# Reshaping an antibody Fv against ribosomal protein uL24

The target is the bacterial large ribosomal subunit protein uL24: MRTMKIKTGDRVEVLAGKDRGKSGKVIQTFPPERRVVVEGLGRLTRHLRARGNQKGQLVTFWRPVDVSNVALLCPKCGKKTRVGAKTLDTGKRVRVCKKCHETI

The starting Fv, numbered sequentially along each chain, is: VH: EVKLVESGGGLVQPGGSLKLSCATSGFTFSSSSMYWVRQNSEKRLEWVAFIKYDGSRKFYADIVKGRFTISRDNAKNTLYLQMSRLKSEDTAMYYCTRERTLRIGDVLIPLGLVDWGQGTLVTVSA VL: DIQMTQTTSSLSASLGDRVTISCRASQDVGYQLNWYQQKPDGTVKLLIFYVKALQSGVPSRFSGSGSGTDYSLTISNLEQEDIATYFCQQGLRFPLTFGGGTKLEIL

Folding the sequences together gives this model.
């Protein structure tokens, strides 16, 4: 099973689509869909229909982007990078920047 | 009418195993992602596991990883939870729940746990 | 993990009252805040999703509000059927987490 390596709180740059080149913080993940929401991007609004005696409702959502279309901005070296992993002597798995090789 | 009916709970000793079932009707099960949520004796609700509508993705709470397996049989409209190496802290009422979603393009946005079964009680005691 | 706290575990009110149940998150959960009702017989249903959107079939006397880390469920014109325990829940990220619940009793 493939685990998403991008987590809430990471800063990412969008690599494709109309937001290509824009960056922001990941504020939500959708692991089942392999999607993330990047702060400030993809805002949309949907009108949910009234039912019975309930009024119709306007709800704001943010369109998730495919995790393959974002790259981590490494907090240590600042470069766009792919995320690696290593197992520490304690058995704990950590993420590693593939460009500067620091733990993320 | 949406129905979710859990079964398979019971009294088991520590280290034992149980398999829970959730029989469903009244909605398109094969299009619905599903959860197991449990409620302990202190009435706290705790998410246990998730399975995507097509079975392609499964996620577990850390405290059950490696011990519990969620699965589904879309031909029988049934959700399962295989529990192994049970501990006293697994004692709880186990609920089968259905995820509500909103489709945006090819993505399904979760909007909460819209349908809940009545629960099945699991008691782990020496 | 995101901790959800409902500091009021039990609350009593009279028929017709307006009651407010509070929920605090350990960090900003955005719009990913839901409310559930659990009746005394154990039956659970979704009341409110995305902070303030009412689930189908939920009476309009229920409303939700809040942002950031602080959220509220308000029941106006309290009715006998509203005897239940109310839970908030964040959907921002796994593990999904619930508040400890607020049990509502009618005097």
């Amino acid at each position: 099973m493939r685990t998403m390596k991008i987590k809430t709180g990471d800063r990412v740059e969008v690599l494709a689509g109309k937001d290509r080149g824009k960056s922001g913080k990941v504020i939500q993940t959708f692991p089942p869909e392999r999607r993330v929401v990047v702060e400030g991007l993809g805002r949309l609004t949907r009108h949910l229909r009234a039912r019975g005696n309930q009024k119709g409702q306007l709800v704001t959502f943010w369109r998730p982007v495919d995790v393959s279309n974002v790259a981590l901005l490494c907090p240590k070296c600042g470069k766009k990078t792919r995320v690696g992993a290593k197992t520490l002597d304690t058995g704990k798995r950590v993420r590693v920047c593939k460009k500067c090789h620091e733990t993320i | 009418e949406v129905k979710l009916v859990e079964s398979g709970g019971g009294l088991v000793q520590p280290g034992g195993s149980l398999k829970l079932s959730c029989a469903t009707s009244g909605f398109t099960f094969s299009s619905s992602s599903m959860y197991w949520v449990r409620q302990n004796s202190e009435k706290r609700l705790e998410w246990v596991a998730f399975i995507k509508y097509d079975g392609s993705r499964k996620f577990y709470a850390d405290i059950v990883k490696g011990r519990f397996t969620i699965s589904r049989d879309n031909a029988k409209n049934t959700l399962y939870l295989q529990m192994s190496r049970l501990k006293s802290e697994d004692t709880a009422m186990y609920y089968c729940t259905r995820e509500r979603t909103l489709r945006i393009g090819d993505v399904l946005i979760p909007l909460g746990l819209v349908d809940w079964g009545q629960g099945t009680l699991v008691t782990v005691s020496a | 993990d995101i901790q959800m706290t409902q500091t009021t575990s039990s609350l009593s009110a009279s028929l017709g009252d307006r009651v407010t149940i509070s929920c605090r998150a350990s960090q900003d959960v955005g719009y990913q805040l839901n409310w559930y009702q659990q009746k005394p017989d154990g039956t659970v249903k979704l009341l409110i999703f995305y902070v303030k959107a009412l689930q189908s079939g939920v009476p309009s006397r229920f409303s939700g509000s809040g942002s950031g880390t602080d959220y509220s469920l308000t029941i106006s014109n309290l009715e006998q059927e509203d005897i239940a325990t109310y839970f908030c829940q964040q959907g921002l990220r796994f593990p999904l987490t619930f508040g400890g619940g607020t049990k509502l009793e009618i005097l």

All structures and binding effects here are predictions from computer-built interfaces, not measurements.

Step 1. What does VH p.Pro110Glu + p.Leu111Ser do in CDR-H3? Prediction: binding is weaker than for the starting design, which remains the parent. Two nonpolar side chains become polar, but neither design settles into a reliable pose, so contacts cannot explain the difference.

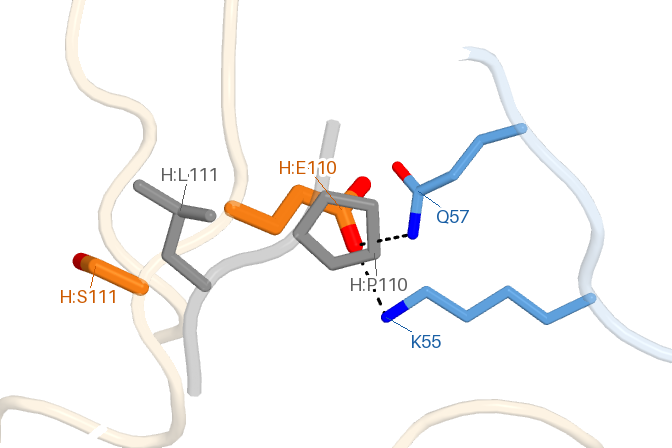
VH p.Pro110Glu + p.Leu111Ser near target Lys55 and Gln57, with the parent overlaid on the new pose (old side chains gray, new orange, target residues blue). Only one of the repeated predictions is pictured each time, with dashes for its possible hydrogen bonds; the text goes by what most predictions agree on, which may be fewer bonds.

Step 2. How does VH p.Arg57Tyr + p.Leu102Asp fare? Prediction: affinity is lower, and the parent stays. CDR-H2 loses a positive charge and CDR-H3 gains a negative one. The pose is still uncertain, leaving the cause unknown.

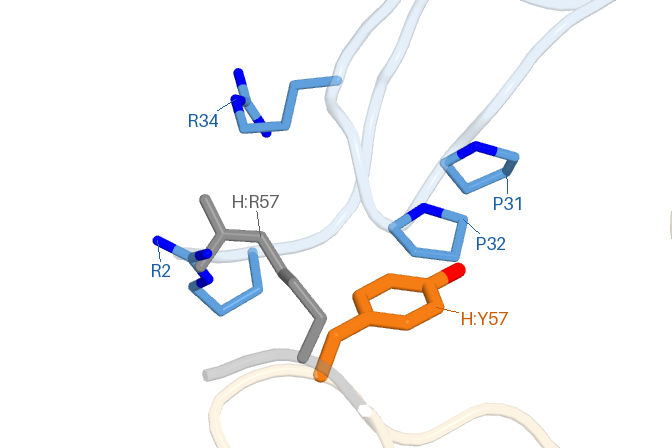
VH p.Arg57Tyr with target Arg2, Pro31, Pro32 and Arg34.

Step 3. What follows from VH p.Ile109Tyr + p.Val114Leu in CDR-H3? Prediction: binding is far stronger, and this becomes the parent. A well-defined pose emerges, with VH Tyr109 nestled against target Phe30, Phe61 and Pro64 and hydrogen-bonded to the backbone of Trp62. VH Leu114 only grazes target Arg51. Tyrosine plausibly suits this patch by pairing an aromatic face with a polar tip, although neither substitution is tried alone.

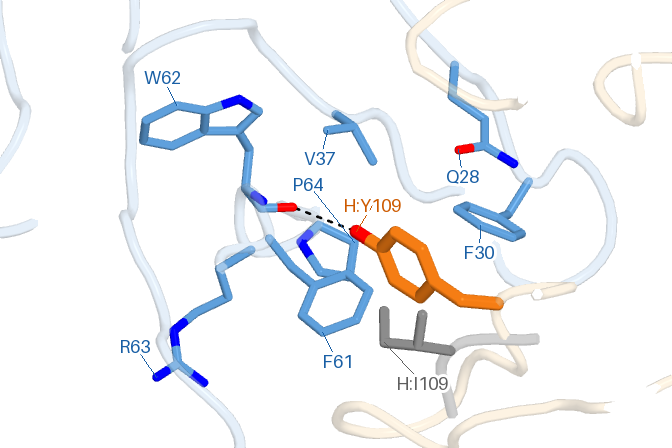
VH p.Ile109Tyr with target Phe30, Phe61, Trp62 and Pro64.

Step 4. What about VH p.Asp106Tyr + p.Leu114Glu? Prediction: the pair is roughly neutral and is not kept. VH Asp106 lies against target Glu33 and forms a salt bridge with Arg35, whereas tyrosine hardly reaches either. Meanwhile, VH Glu114 turns a glancing contact with target Arg51 into packing and a salt bridge. The loss and gain may cancel.

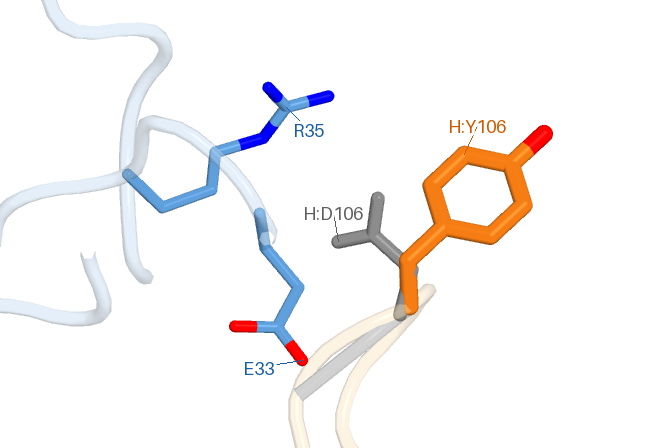
VH p.Asp106Tyr with target Glu33 and Arg35.

Step 5. How does the interface respond to VH p.Asp115Glu + VL p.Phe49Leu? Prediction: affinity is much lower, so the parent stands. In the parent, VH Asp115 pairs with target Arg51, and the framework residue VL Phe49 covers target Leu48 and Val59. Neither replacement holds a steady contact, and the Fv shifts, bringing CDR-H2 against target Pro32 and Glu33. Both substitutions preserve chemical class, which suggests that length or shape matters at one or both positions.

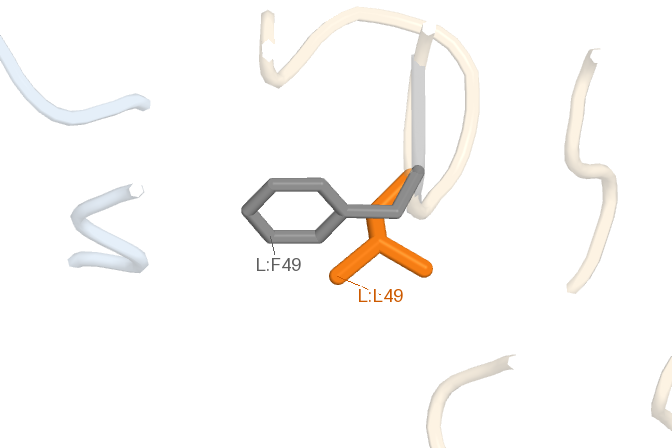
VL p.Phe49Leu, with the parent overlaid on the new pose and no target residue near enough to draw.

Step 6. What is the effect of VH p.Arg98Gly + p.Tyr109Gly? Prediction: the variant binds far worse and is dropped. Removing VH Arg98 ends a close approach of like charges with target Arg51. However, VH Gly109 merely brushes target Phe30, giving up the tyrosine's packing and hydrogen bond, and VH Leu111 loses target Phe61. The missing ring is the likelier cause, though two glycines could also loosen CDR-H3.

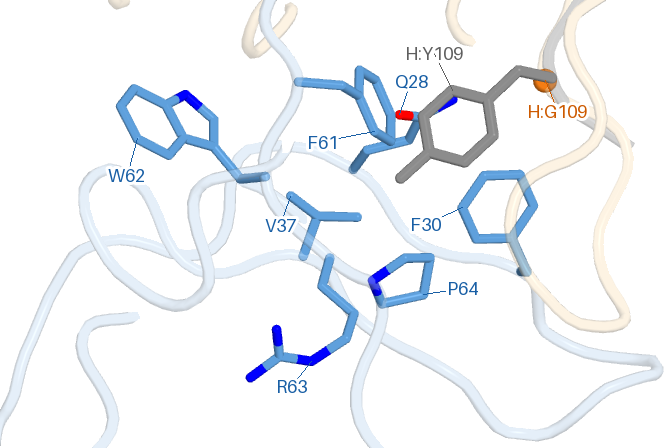
VH p.Tyr109Gly with target Phe30, Phe61, Trp62 and Pro64.

Step 7. Where does VH p.Ile104Gly + VL p.Tyr31Ile lead? Prediction: it is strongly deleterious, and the parent is retained. VH Ile104 normally rests on target Leu44 and Phe61, while VL Tyr31 in CDR-L1 packs against target Ile27 and Glu39 and hydrogen-bonds to the latter. The variant has no dependable pose, perhaps because two separate footholds change at once.

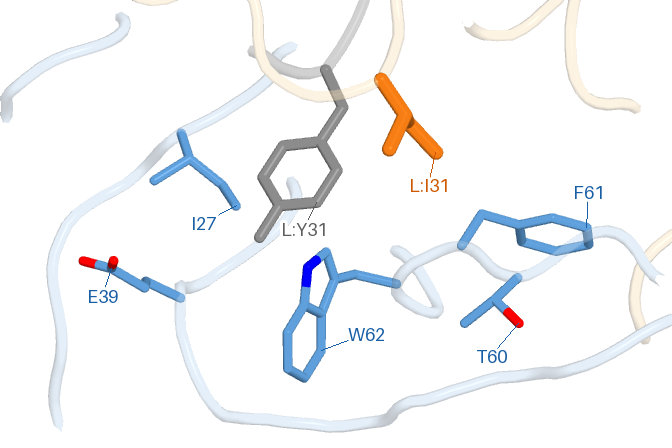
VL p.Tyr31Ile with target Ile27, Glu39 and Trp62.

Step 8. What happens with VH p.Leu108Pro + VL p.Gly30Asp? Prediction: binding is weaker, so neither carries forward. Both original residues make only marginal contact. VH Pro108 now packs against target Glu33 and VL Asp30 against target Ile27, but VH Asp115 loses its salt bridge to target Arg51 and VL Tyr31 its packing on target Glu39. Adding proline or removing glycine restricts a backbone, which may disturb contacts elsewhere.

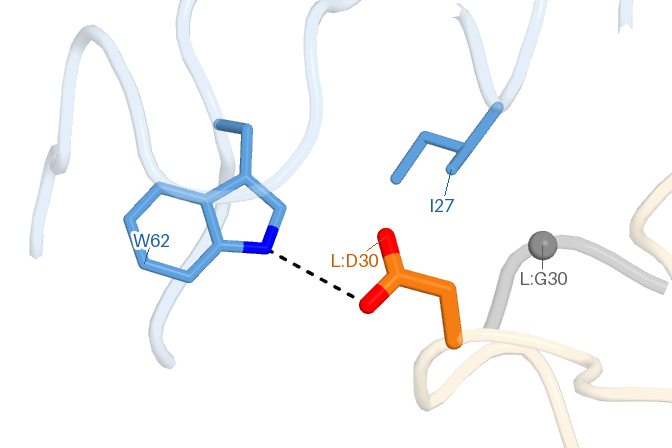
VL p.Gly30Asp with target Ile27 and Trp62.

Step 9. What does VL p.Tyr31Asp do on its own? Prediction: affinity is lower, and tyrosine stays. Aspartate keeps no steady hold on target Ile27 or Glu39, and the Fv moves, with CDR-H2 meeting target Pro32 and Glu33. Charge repulsion from target Glu39 may contribute. A reading that also fits the isoleucine in step 7 is that this site favors a ring with a hydrogen-bonding tip.

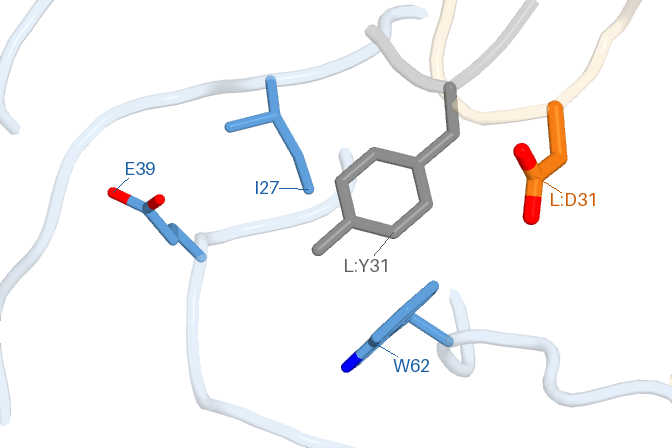
VL p.Tyr31Asp with target Ile27, Glu39 and Trp62.

Step 10. How does VH p.Arg103Asp + VL p.Ala53His compare? Prediction: it binds worse than the parent and is set aside. VH residue 103 has no steady target contact in either form, and VL residue 53 in CDR-L2 touches target Val59 in both. Elsewhere, VH Ile104 loses target Leu44, while VL Ser56 gains a backbone hydrogen bond to target Gln57. These changes offer no clear explanation.

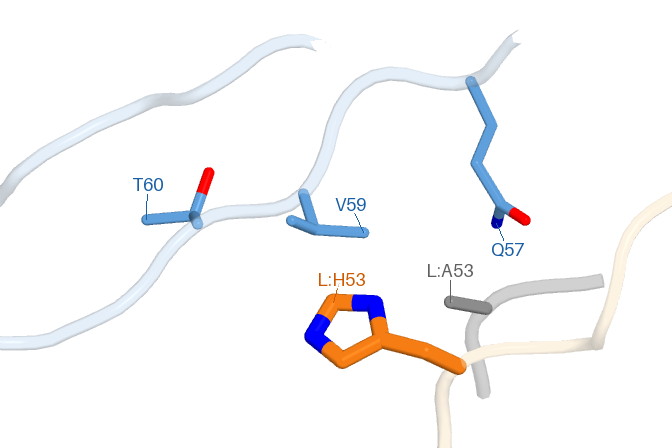
VL p.Ala53His with target Gln57, Val59 and Thr60.

Step 11. What comes of VH p.Leu111Tyr + VL p.Ser56Ile? Prediction: binding is much weaker, leaving the parent in place. VH Leu111 sits against target Phe61, and VL Ser56 against target Ala50 and Gln54. With both enlarged, the pose becomes uncertain. Crowding is possible, but the pair with serine at VH 111 also lost ground in step 1, so size may not be the whole story.

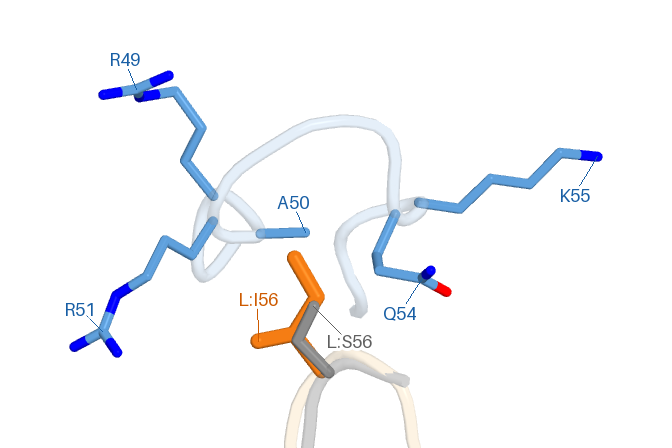
VL p.Ser56Ile overlaid on the parent's pose, with target Ala50, Arg51, Gln54 and Lys55.

Step 12. And VL p.Tyr50Leu in CDR-L2? Prediction: the substitution is deleterious and is not adopted. The tyrosine packs against target Phe61, whereas leucine contacts Val59 instead. The pose shifts, and VH Leu102 and Ile104 lose target Leu48 and Leu44, respectively. An aromatic partner for target Phe61 seems to help hold the Fv in register.

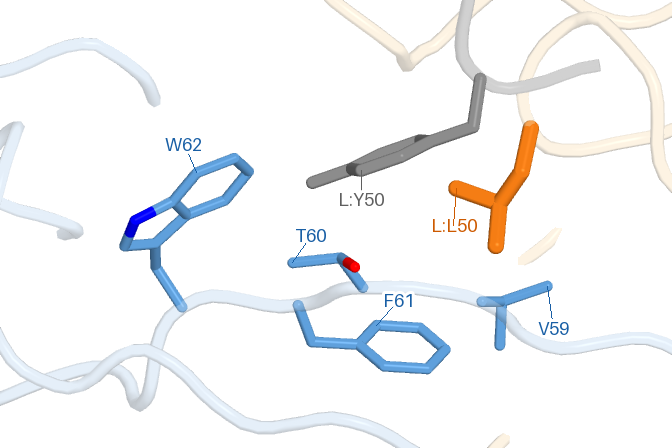
VL p.Tyr50Leu with target Val59, Thr60, Phe61 and Trp62.

Step 13. What does VH p.Arg100Trp change in CDR-H3? Prediction: affinity is far higher, making this the new parent. Arginine scarcely reaches target Leu48, but tryptophan lies across Leu48 and Ala50. VH Leu114 also settles onto target Ala50, VL Arg93 hydrogen-bonds to target Thr8, and VH Arg98 no longer sits close to target Arg51, though VH Ile104 loses target Phe61. A broad, uncharged ring probably suits this nonpolar spot, which is flanked by target arginines.

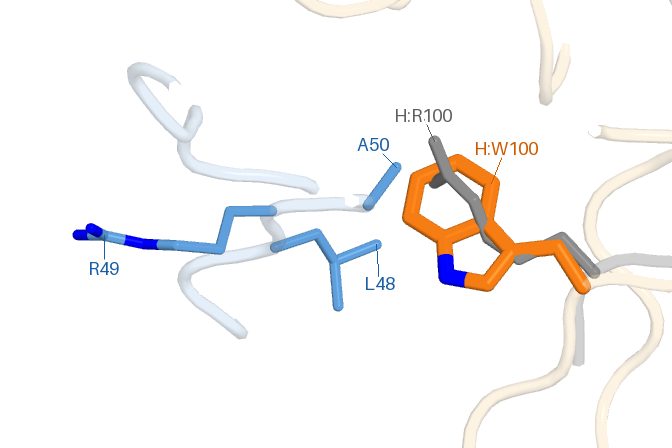
VH p.Arg100Trp with target Leu48, Arg49 and Ala50.

Step 14. What is the result of VH p.Leu102Val + p.Val107Ile? Prediction: the pair is beneficial and joins the parent. VH Val102 keeps target Leu48 and Phe61 but releases Arg46, while VH Ile104 picks up target Arg46 and regains Phe61. VH Ile107 touches the same target residues as valine: Phe30, Glu33, Arg35 and Pro64. Finer hydrophobic fit may explain the gain, which cannot be assigned to either substitution.

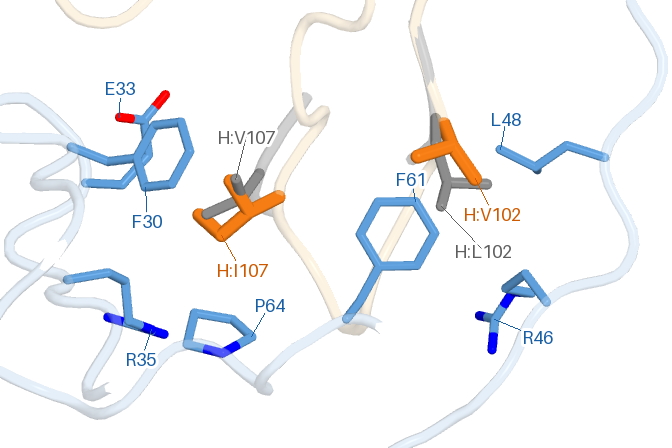
VH p.Leu102Val + p.Val107Ile with target Phe30, Glu33, Arg35, Arg46, Leu48, Phe61 and Pro64.

Step 15. How about VH p.Ile107Val + p.Leu114Asp? Prediction: the variant binds worse, and the parent is unchanged. VH residue 107 again keeps its partners. VH Asp114 exchanges packing on target Ala50 for a salt bridge with Arg51, while VH Trp100 loses target Ala50 and VH Pro110 loses target Phe30. The new charge pair may not repay the lost packing, but the smaller valine could also be responsible.

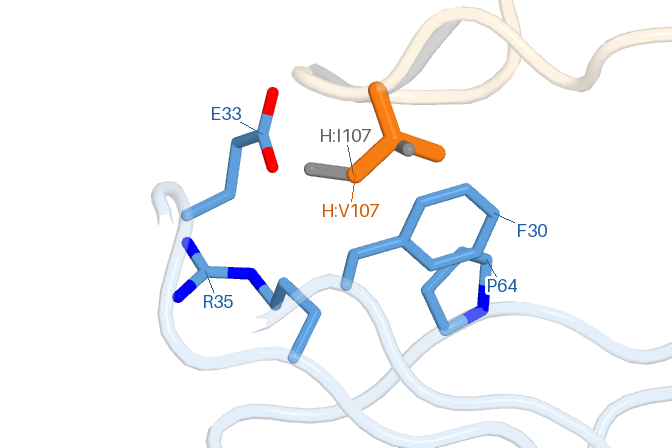
VH p.Ile107Val with target Phe30, Glu33, Arg35 and Pro64.

Step 16. What does VL p.Arg93His do in CDR-L3? Prediction: binding is about the same, so arginine is kept. Its hydrogen bond to target Thr8 gives way to a faint histidine contact, suggesting that this bond contributes little.

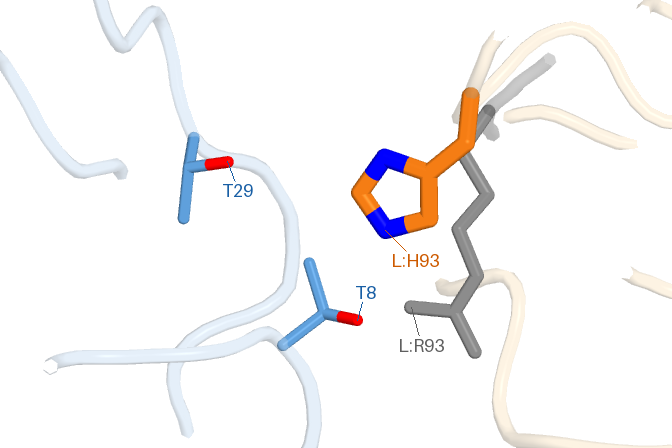
VL p.Arg93His with target Thr8 and Thr29.

The best design is the one from step 14, carrying VH p.Arg100Trp + p.Leu102Val + p.Val107Ile + p.Ile109Tyr + p.Val114Leu. It has a confidently modelled interface and is predicted to bind far better than the starting Fv.

Its sequence is: VH: EVKLVESGGGLVQPGGSLKLSCATSGFTFSSSSMYWVRQNSEKRLEWVAFIKYDGSRKFYADIVKGRFTISRDNAKNTLYLQMSRLKSEDTAMYYCTREWTVRIGDILYPLGLLDWGQGTLVTVSA VL: DIQMTQTTSSLSASLGDRVTISCRASQDVGYQLNWYQQKPDGTVKLLIFYVKALQSGVPSRFSGSGSGTDYSLTISNLEQEDIATYFCQQGLRFPLTFGGGTKLEIL

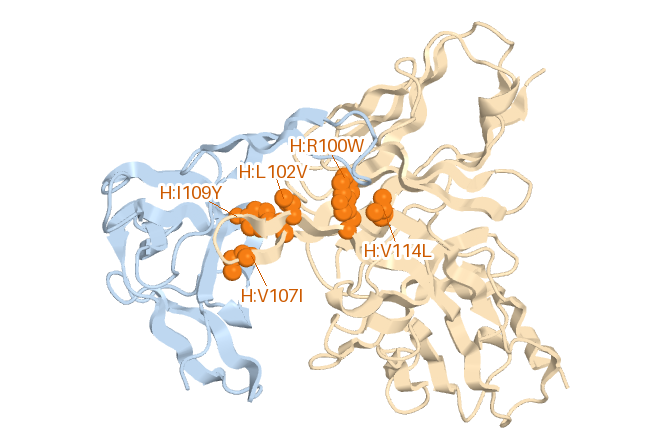
The final complex, with the target pale blue, the Fv pale orange and side chains that differ from the start as orange spheres.

What does uL24 want from a binder? The predictions favor aromatic and aliphatic cover for its nonpolar strand surfaces, largely supplied by CDR-H3. VH Tyr109 lies against target Phe30, Val37, Phe61 and Pro64 while hydrogen-bonding to the Trp62 backbone, and VH Trp100 spans target Leu48 and Ala50. Aliphatic side chains at VH 102, 104, 107, 111 and 114 fill in around them. The light chain adds rings: VL Tyr31 at target Ile27 and Glu39, VL Phe49 at target Leu48 and Val59, and VL Tyr50 at target Val59 and Phe61. Acidic VH Asp106 and Asp115 pair with target Arg35 and Arg51.

The models argue most directly against aspartate at VL 31, leucine at VL 50 and arginine at VH 100. Paired substitutions also caution against glycine at VH 104 or 109, and against assuming that conservative swaps at VH 115 and VL 49 are safe. Neither variant with an acid at VH 114 improves predicted binding, so the predictions favor preserving the hydrophobic packing over adding another salt bridge to target Arg51.